Client: An arginine stands out among the alanines of a mostly helical site on the bacterial ribonuclease VapC. What does a nanobody need to bind there?

The target is: MTGVPAGLYLADTSAIARVRHEPVRAELTRLGKAGLLATCVVVDLEVLYSARTPAEYARTAALRAAGFVDLPPTPEIARRAREIQAMLARRSQHRAAGCPDILTAAIAEHYGAIVLHYDSDFDHIAAVSGLQTRWVVPRGSIS

The starting nanobody is: DVQLVESGGGLVQPGGSLRLSCAASESLFNFILMAWYRQGPGEQRELVAVISIQGRTWYADSVKGRFTISRDNAKNMVYLLMSNLRPEDTAVYYCNRLDEEPWGQGTQVTVSS

Backbone model:
């Protein structure tokens, strides 16, 4: 095993976007101090898309590059993402999880990471895959 | 209370090296990310380098390959090793926990022939 620590949490955009809520910030801080936070290209692009200025974009990119372990995509991940959507389709659920969520899930599954989220789409994906997921704070405790 | 003390600046010729130090109070050193910033004459403060508590780093393109950030968690110290210095590196250098007050006094680096 080279380059990717065990026990990582891939922090989905749905969790990052809610960091203004103190319980979410506390959980992300706890995991970050332990060195357990991960990201991937999908989450990076979604988070950075929300930057309002070039300066904000650059600062956010620097913070993420230093603060998160990057989980790179592979051809196997791409094949797995297609399989996951197909399995959702057999349950008439392929429209319940969008492309970014499926790609994030396939990456997390491949590396054995837990998706840390606030988005029920990951429950649907976990039902048809080996994905481990965790609500960053209890569902319904924040908006 | 938050205290940051930068040191190690000075006058150096182009191509020279300096090692900056940042002593942080114990309450500050619990932060995941620490950074060096610099502010040149008449310029806005800009981010130079970032280091996580686990040692992961980021560098601005203007200093990549020449500067090295490091930290000693046991001593509550953050360092910036600056090599192959250029006149445009002239600035007051500050360390901090990413855009938060208070700021220290900084340490002046002047690169001049």
């Amino acid at each position: 095993m080279t380059g990717v620590p065990a026990g990582l949490y891939l922090a989905d955009t749905s969790a990052i976007a809610r960091v203004r809520h103190e319980p979410v910030r506390a959980e992300l801080t706890r995991l970050g101090k332990a060195g357990l936070l991960a990201t991937c290209v999908v989450v990076d692009l979604e988070v950075l898309y929300s930057a309002r200025t070039p300066a904000e974009y650059a600062r956010t990119a620097a913070l993420r590059a230093a603060g998160f372990v990057d989980l790179p995509p592979t051809p196997e991940i791409a094949r797995r993402a297609r399989e996951i959507q197909a399995m959702l389709a057999r349950r008439s659920q392929h429209r319940a999880a969008g492309c970014p969520d499926i790609l994030t899930a396939a990456i997390a599954e491949h590396y054995g990471a837990i998706v840390l989220h606030y988005d029920s789409d990951f429950d649907h994906i976990a039902a048809v895959s080996g994905l481990q997921t965790r609500w960053v704070v209890p569902r319904g405790s924040i908006s | 209370d938050v205290q940051l003390v930068e040191s190690g600046g000075g006058l150096v010729q182009p191509g020279g090296s300096l090692r900056l130090s940042c002593a942080a109070s114990e309450s500050l050193f619990n932060f995941i990310l620490m950074a060096w910033y610099r502010q040149g004459p008449g310029e806005q403060r800009e981010l130079v380098a970032v280091i996580s508590i686990q040692g992961r780093t980021w560098y601005a393109d203007s200093v990549k390959g020449r500067f090295t950030i490091s930290r000693d968690n046991a001593k509550n110290m953050v360092y910036l090793l600056m090599s192959n210095l250029r006149p445009e590196d002239t600035a007051v250098y500050y360390c901090n926990r990413l855009d938060e007050e208070p700021w220290g006094q900084g340490t002046q680096v002047t690169v001049s022939s």

Consultant: The structures and binding effects here all come from computation, not measurement. Numbering runs sequentially along each chain, without an antibody scheme. Initially, the binder's Ile32 in CDR1 lies against target Thr29, Gly32 and Lys33. CDR2 surrounds target Ala66, and in CDR3, binder Asp99 forms a salt bridge with that arginine, Arg59.

Client: Is there any binding penalty from N30T+R56K+L98S in the nanobody?

Consultant: Yes, a large predicted penalty. Binder Arg56 hydrogen-bonds to the backbone of target Ala65 and Phe68, while binder Leu98 meets target Leu63 and binder Asn30 grazes target Lys33. Lysine may not reproduce those bonds, and serine offers little hydrophobic surface, but the variant has no reliable pose to confirm either idea.

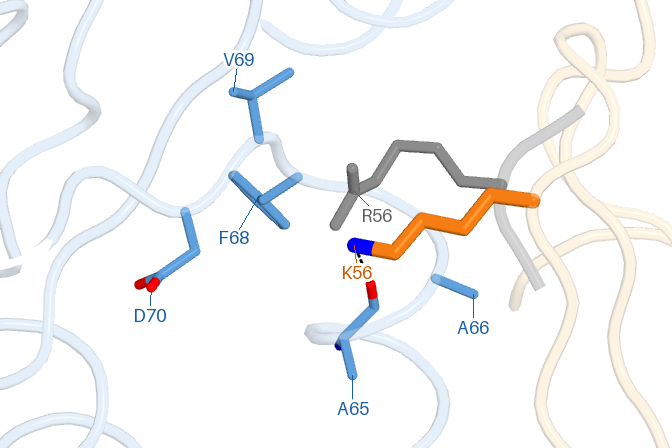
R56K is shown near target Ala65, Ala66, Phe68, Val69 and Asp70, with the old side chain gray, the new one orange and target residues blue. Here and below, any dashes link polar atoms that lie close in one sampled model; the text follows the consensus of the predictions, so the two can differ.

Client: Would L33Q+R56P+T57P make the binder better?

Consultant: Probably not; it is predicted to be far worse, with no dependable placement. Binder Leu33 touches target Leu63 and Ala66, a nonpolar patch that may disfavor glutamine. Proline also removes binder Arg56's hydrogen-bond donors, and two consecutive prolines could distort CDR2.

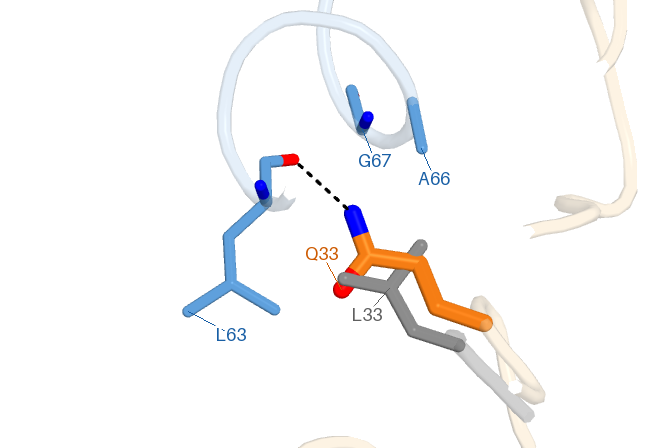
L33Q is shown beside target Leu63, Ala66 and Gly67.

Client: If I32F+E100R were made, would binding suffer?

Consultant: Yes, predicted binding suffers badly. Phenylalanine might fit poorly where binder Ile32 meets the target helix, while the other mutation reverses a charge that has no steady target partner. Without a trustworthy pose, the cause stays open.

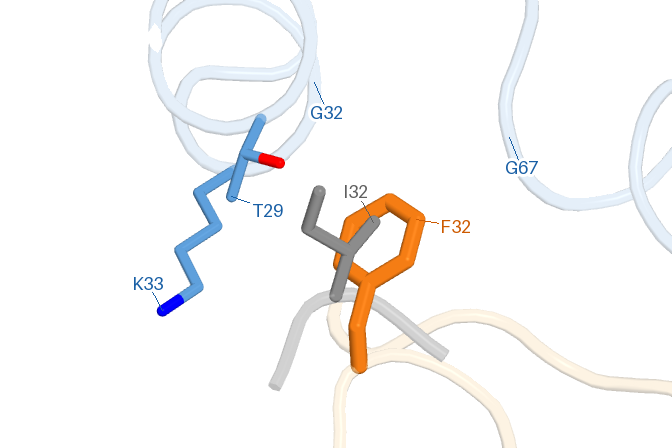
I32F is shown with target Thr29, Gly32, Lys33 and Gly67.

Client: Is binding increased, decreased or unchanged by I32V+V50T?

Consultant: Sharply decreased in the prediction, with no clear binding arrangement. Valine shortens the binder side chain facing target Thr29, Gly32 and Lys33, and threonine adds a hydroxyl where binder Val50 meets target Ala66. Both plausibly weaken nonpolar contact.

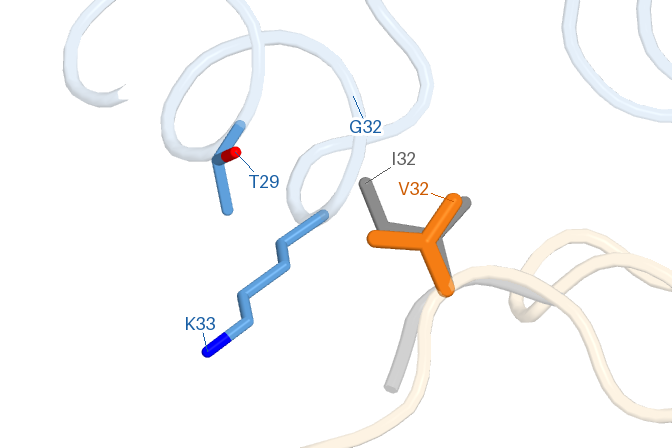
I32V is overlaid on the earlier design's pose, near target Thr29, Gly32 and Lys33.

Client: Is the I32W+L98F+D99W variant a better binder than the starting design?

Consultant: Yes, it is predicted to be better and becomes the current lead. Binder Trp32 keeps isoleucine's contacts, reaches target Leu37, Gly67 and Phe68, and hydrogen-bonds to the backbone of target Gly32. Binder Phe98 stays on target Leu63, while binder Trp99 trades the salt bridge for contact with target Arg25. Trp32's wider reach looks helpful, but this variant cannot apportion credit.

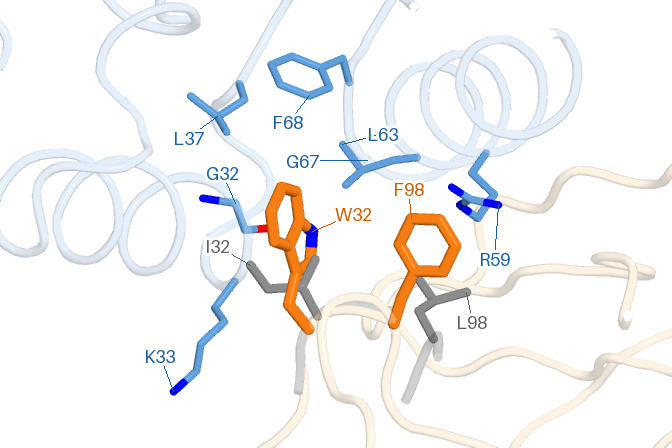
I32W+L98F is shown with target Gly32, Lys33, Leu37, Arg59, Leu63, Gly67 and Phe68.

Client: How does N30D+I53L change affinity?

Consultant: It raises predicted affinity, so both mutations join the current lead. Where binder Asn30 only brushes target Lys33, Asp30 hydrogen-bonds to it through its own backbone, and its negative charge may suit the lysine. Binder Leu53 keeps isoleucine's contact with that residue, and binder Ser52 gains a hydrogen bond to target Ala66's backbone. Either mutation could be responsible.

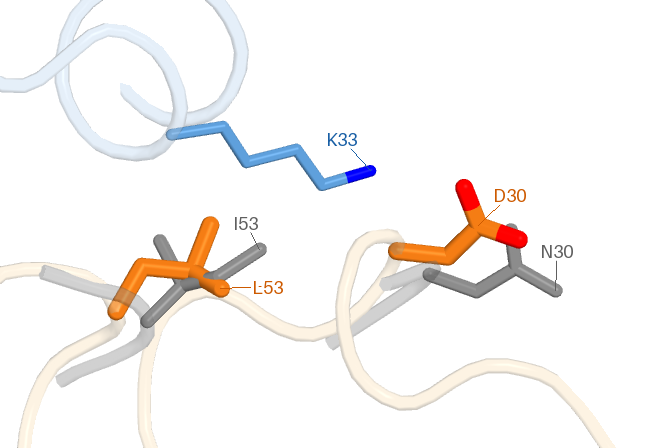
N30D+I53L is shown around target Lys33.

Client: Any binding penalty from W32H?

Consultant: Yes, a heavy computed penalty. Binder His32 retains the hydrogen bond to target Gly32 but loses target Thr29, Leu37, Gly67 and Phe68. Binder Ser52's bond also disappears. Apparently the hydrogen bond alone cannot stand in for tryptophan's broad ring.

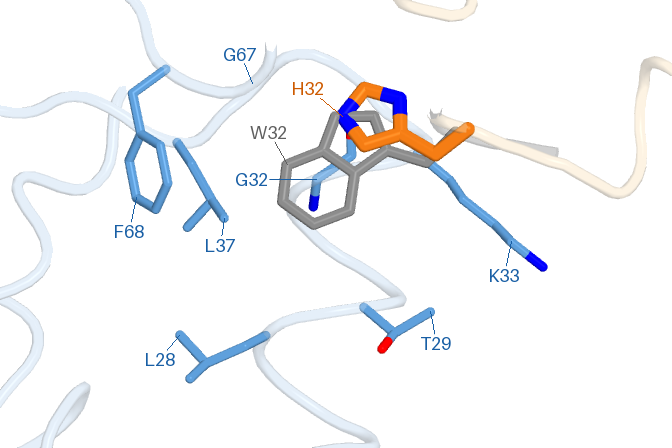
W32H is shown with target Leu28, Thr29, Gly32, Lys33, Leu37, Gly67 and Phe68.

Client: Would L33E+L53I+W58F improve the binder?

Consultant: Probably not; modelled binding is much worse and the pose is uncertain. Glutamate brings charge to where binder Leu33 touches target Ala66, and phenylalanine shrinks the ring covering target Ala62 and Ala65. Either may hurt, as might restoring isoleucine beside target Lys33.

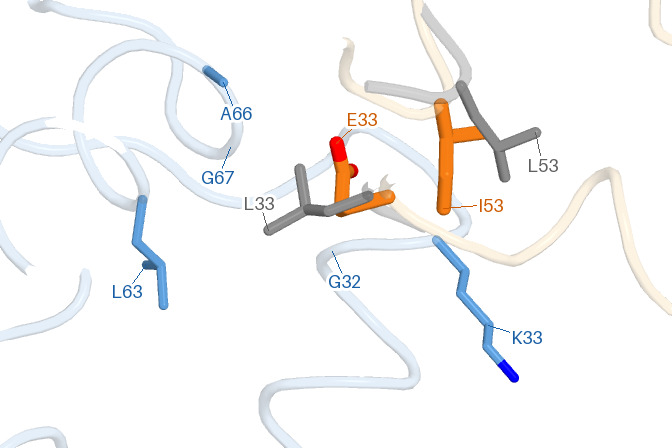
L33E+L53I is overlaid on the earlier design's pose, near target Gly32, Lys33, Leu63, Ala66 and Gly67.

Client: Would binding suffer with L33F+S52M+F98E?

Consultant: Yes, it is expected to suffer. Binder residue 33 moves from target Ala66 to Leu63. Binder Met52 touches target Ala66 and Gly67 without serine's hydrogen bond, and binder Glu98 leaves target Leu63, only skimming target Thr29. The whole pose shifts, and new contacts, such as binder Tyr37 with target Arg59, apparently fail to compensate.

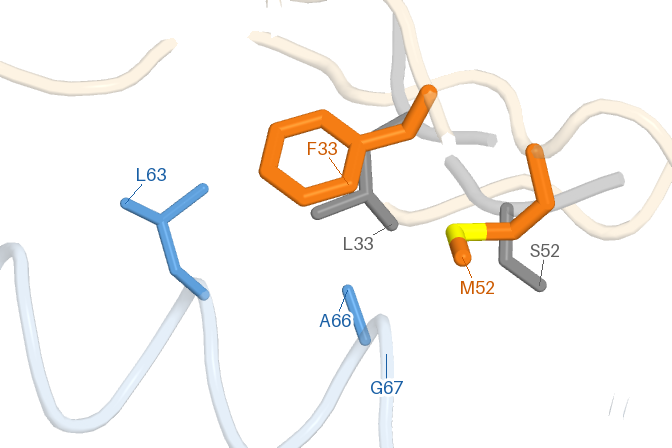
L33F+S52M is shown beside target Leu63, Ala66 and Gly67.

Client: How would you classify binding after F98I: increased, decreased or unchanged?

Consultant: Decreased, by prediction. Binder Phe98 rests against target Leu63, whereas Ile98 finds no steady partner, perhaps because it reaches less far. Binder Trp99 also moves from target Leu63 to Val19 and Arg25, and binder Ser52 loses its hydrogen bond.

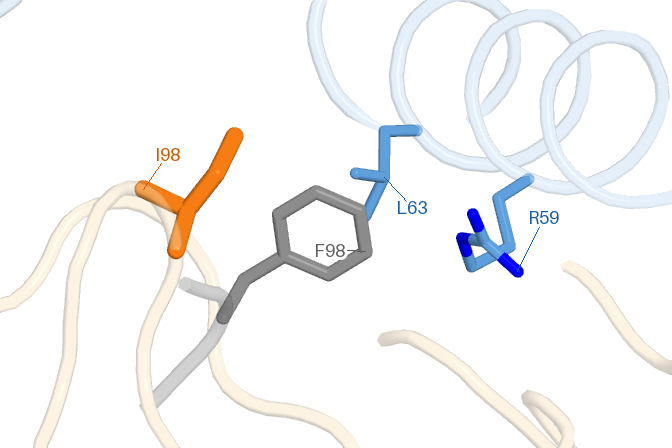
F98I is shown with target Arg59 and Leu63.

Client: Is the W32L+W99D variant a better binder than the current lead?

Consultant: No, they are predicted to be about on par, so the current lead stays. Binder Leu32 touches only target Gly32 and Lys33 and lacks tryptophan's hydrogen bond. Binder Asp99 gives up target Leu63 but restores the salt bridge to target Arg59. A loss and a gain may be cancelling.

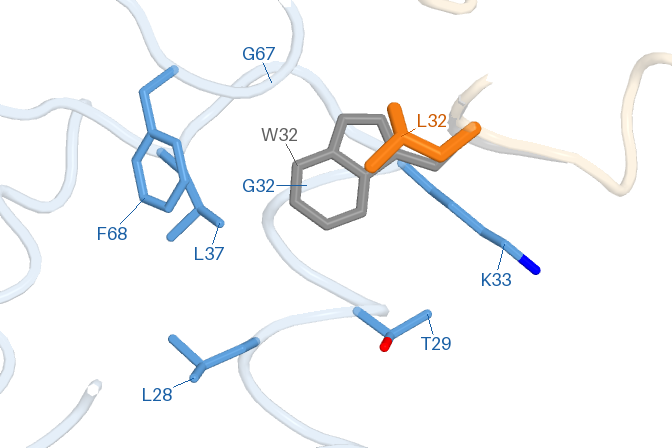
W32L is shown with target Leu28, Thr29, Gly32, Lys33, Leu37, Gly67 and Phe68.

Client: What does W32N+V50F do to affinity?

Consultant: It greatly lowers predicted affinity, leaving no credible pose. Asparagine is probably too small and polar to replace binder Trp32's broad contact, and phenylalanine may crowd the spot where binder Val50 meets target Ala66.

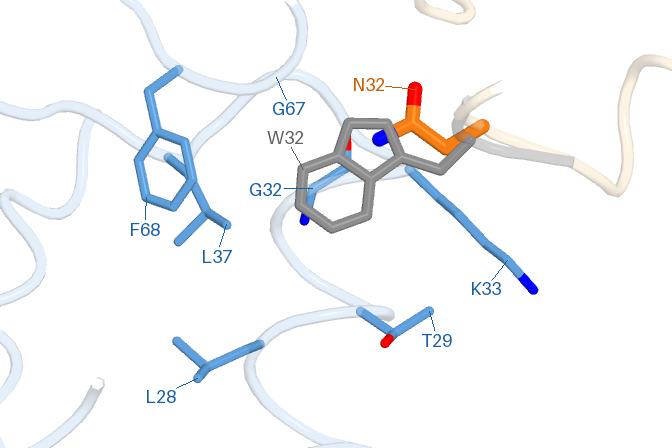
W32N is overlaid on the earlier design's pose, near target Leu28, Thr29, Gly32, Lys33, Leu37, Gly67 and Phe68.

Client: Does W32P+S52G+W58D carry any binding penalty?

Consultant: Yes, a severe predicted one, and the variant cannot be placed reliably. The binder loses both rings that cover the target around Gly32 and Ala62, along with the serine hydroxyl beside target Ala66. Their separate costs cannot be told apart.

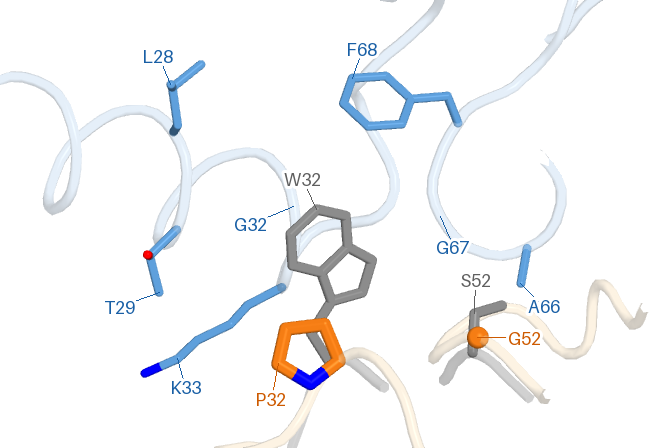
W32P+S52G is shown with target Leu28, Thr29, Gly32, Lys33, Ala66, Gly67 and Phe68.

Client: Would W99D alone make the binder better?

Consultant: Probably, yes; predicted binding improves, and this becomes the current lead. Binder Asp99 regains its salt bridge with target Arg59, and binder Trp32 now touches target Leu63, which Trp99 vacates. Charge pairing seems to suit this position better than bulk. The result also suggests that W32L cancels this benefit in the paired variant.

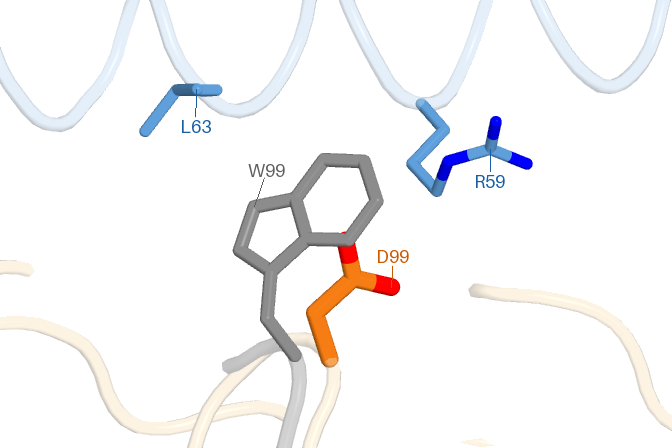
W99D is shown with target Arg59 and Leu63.

Client: If W58L were made, would binding suffer?

Consultant: Yes, computed binding suffers greatly. Binder Leu58 still touches target Ala62 and Ala65 and adds Ala66, so local contacts do not explain the drop. Elsewhere, binder Asp99 loses its salt bridge and binder Trp32 loses target Leu63, suggesting that the large ring helps seat the whole nanobody.

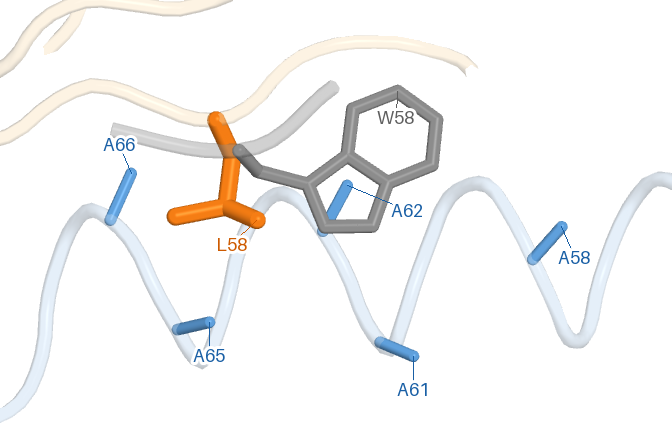
W58L is shown with target Ala58, Ala61, Ala62, Ala65 and Ala66.

Client: Which design is best overall?

Consultant: The one carrying N30D+I32W+I53L+L98F, with Asp99 as at the start. It is predicted to bind far better than the starting nanobody, through a confidently modelled interface.

Its sequence is: DVQLVESGGGLVQPGGSLRLSCAASESLFDFWLMAWYRQGPGEQRELVAVISLQGRTWYADSVKGRFTISRDNAKNMVYLLMSNLRPEDTAVYYCNRFDEEPWGQGTQVTVSS

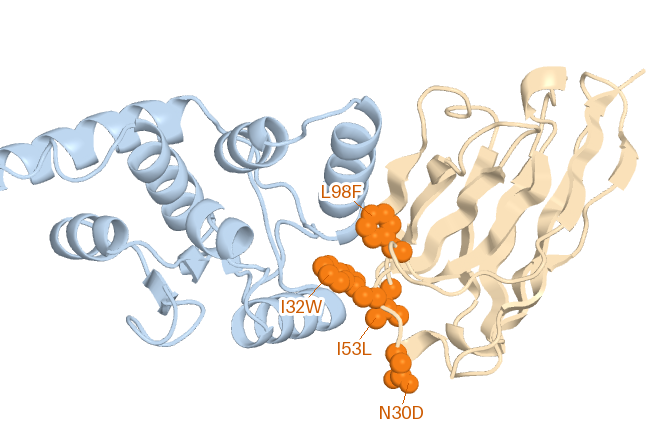
The whole final complex is shown with the target pale blue, the binder pale orange and side chains that differ from the start as orange spheres.

Client: What does this target want from a binder?

Consultant: The predictions favor large aromatics at three binder positions: Trp32 spanning target Gly32, Leu37 and Leu63, Trp58 over target Ala62 and Ala65, and Phe98 against target Leu63. They also favor binder Asp99 opposite target Arg59. A single-mutation variant supports each choice.

Less certainly, they favor keeping the binder's nonpolar Leu33 and Val50 on target Ala66, its Asp30 and Leu53 near target Lys33, and its Ser52, Gln54 and Arg56 for hydrogen bonds to the target backbone. They argue against shrinking the aromatics or trading the salt bridge for bulk. From combined mutations only, they also discourage prolines in CDR2 and polar side chains at the nonpolar contacts.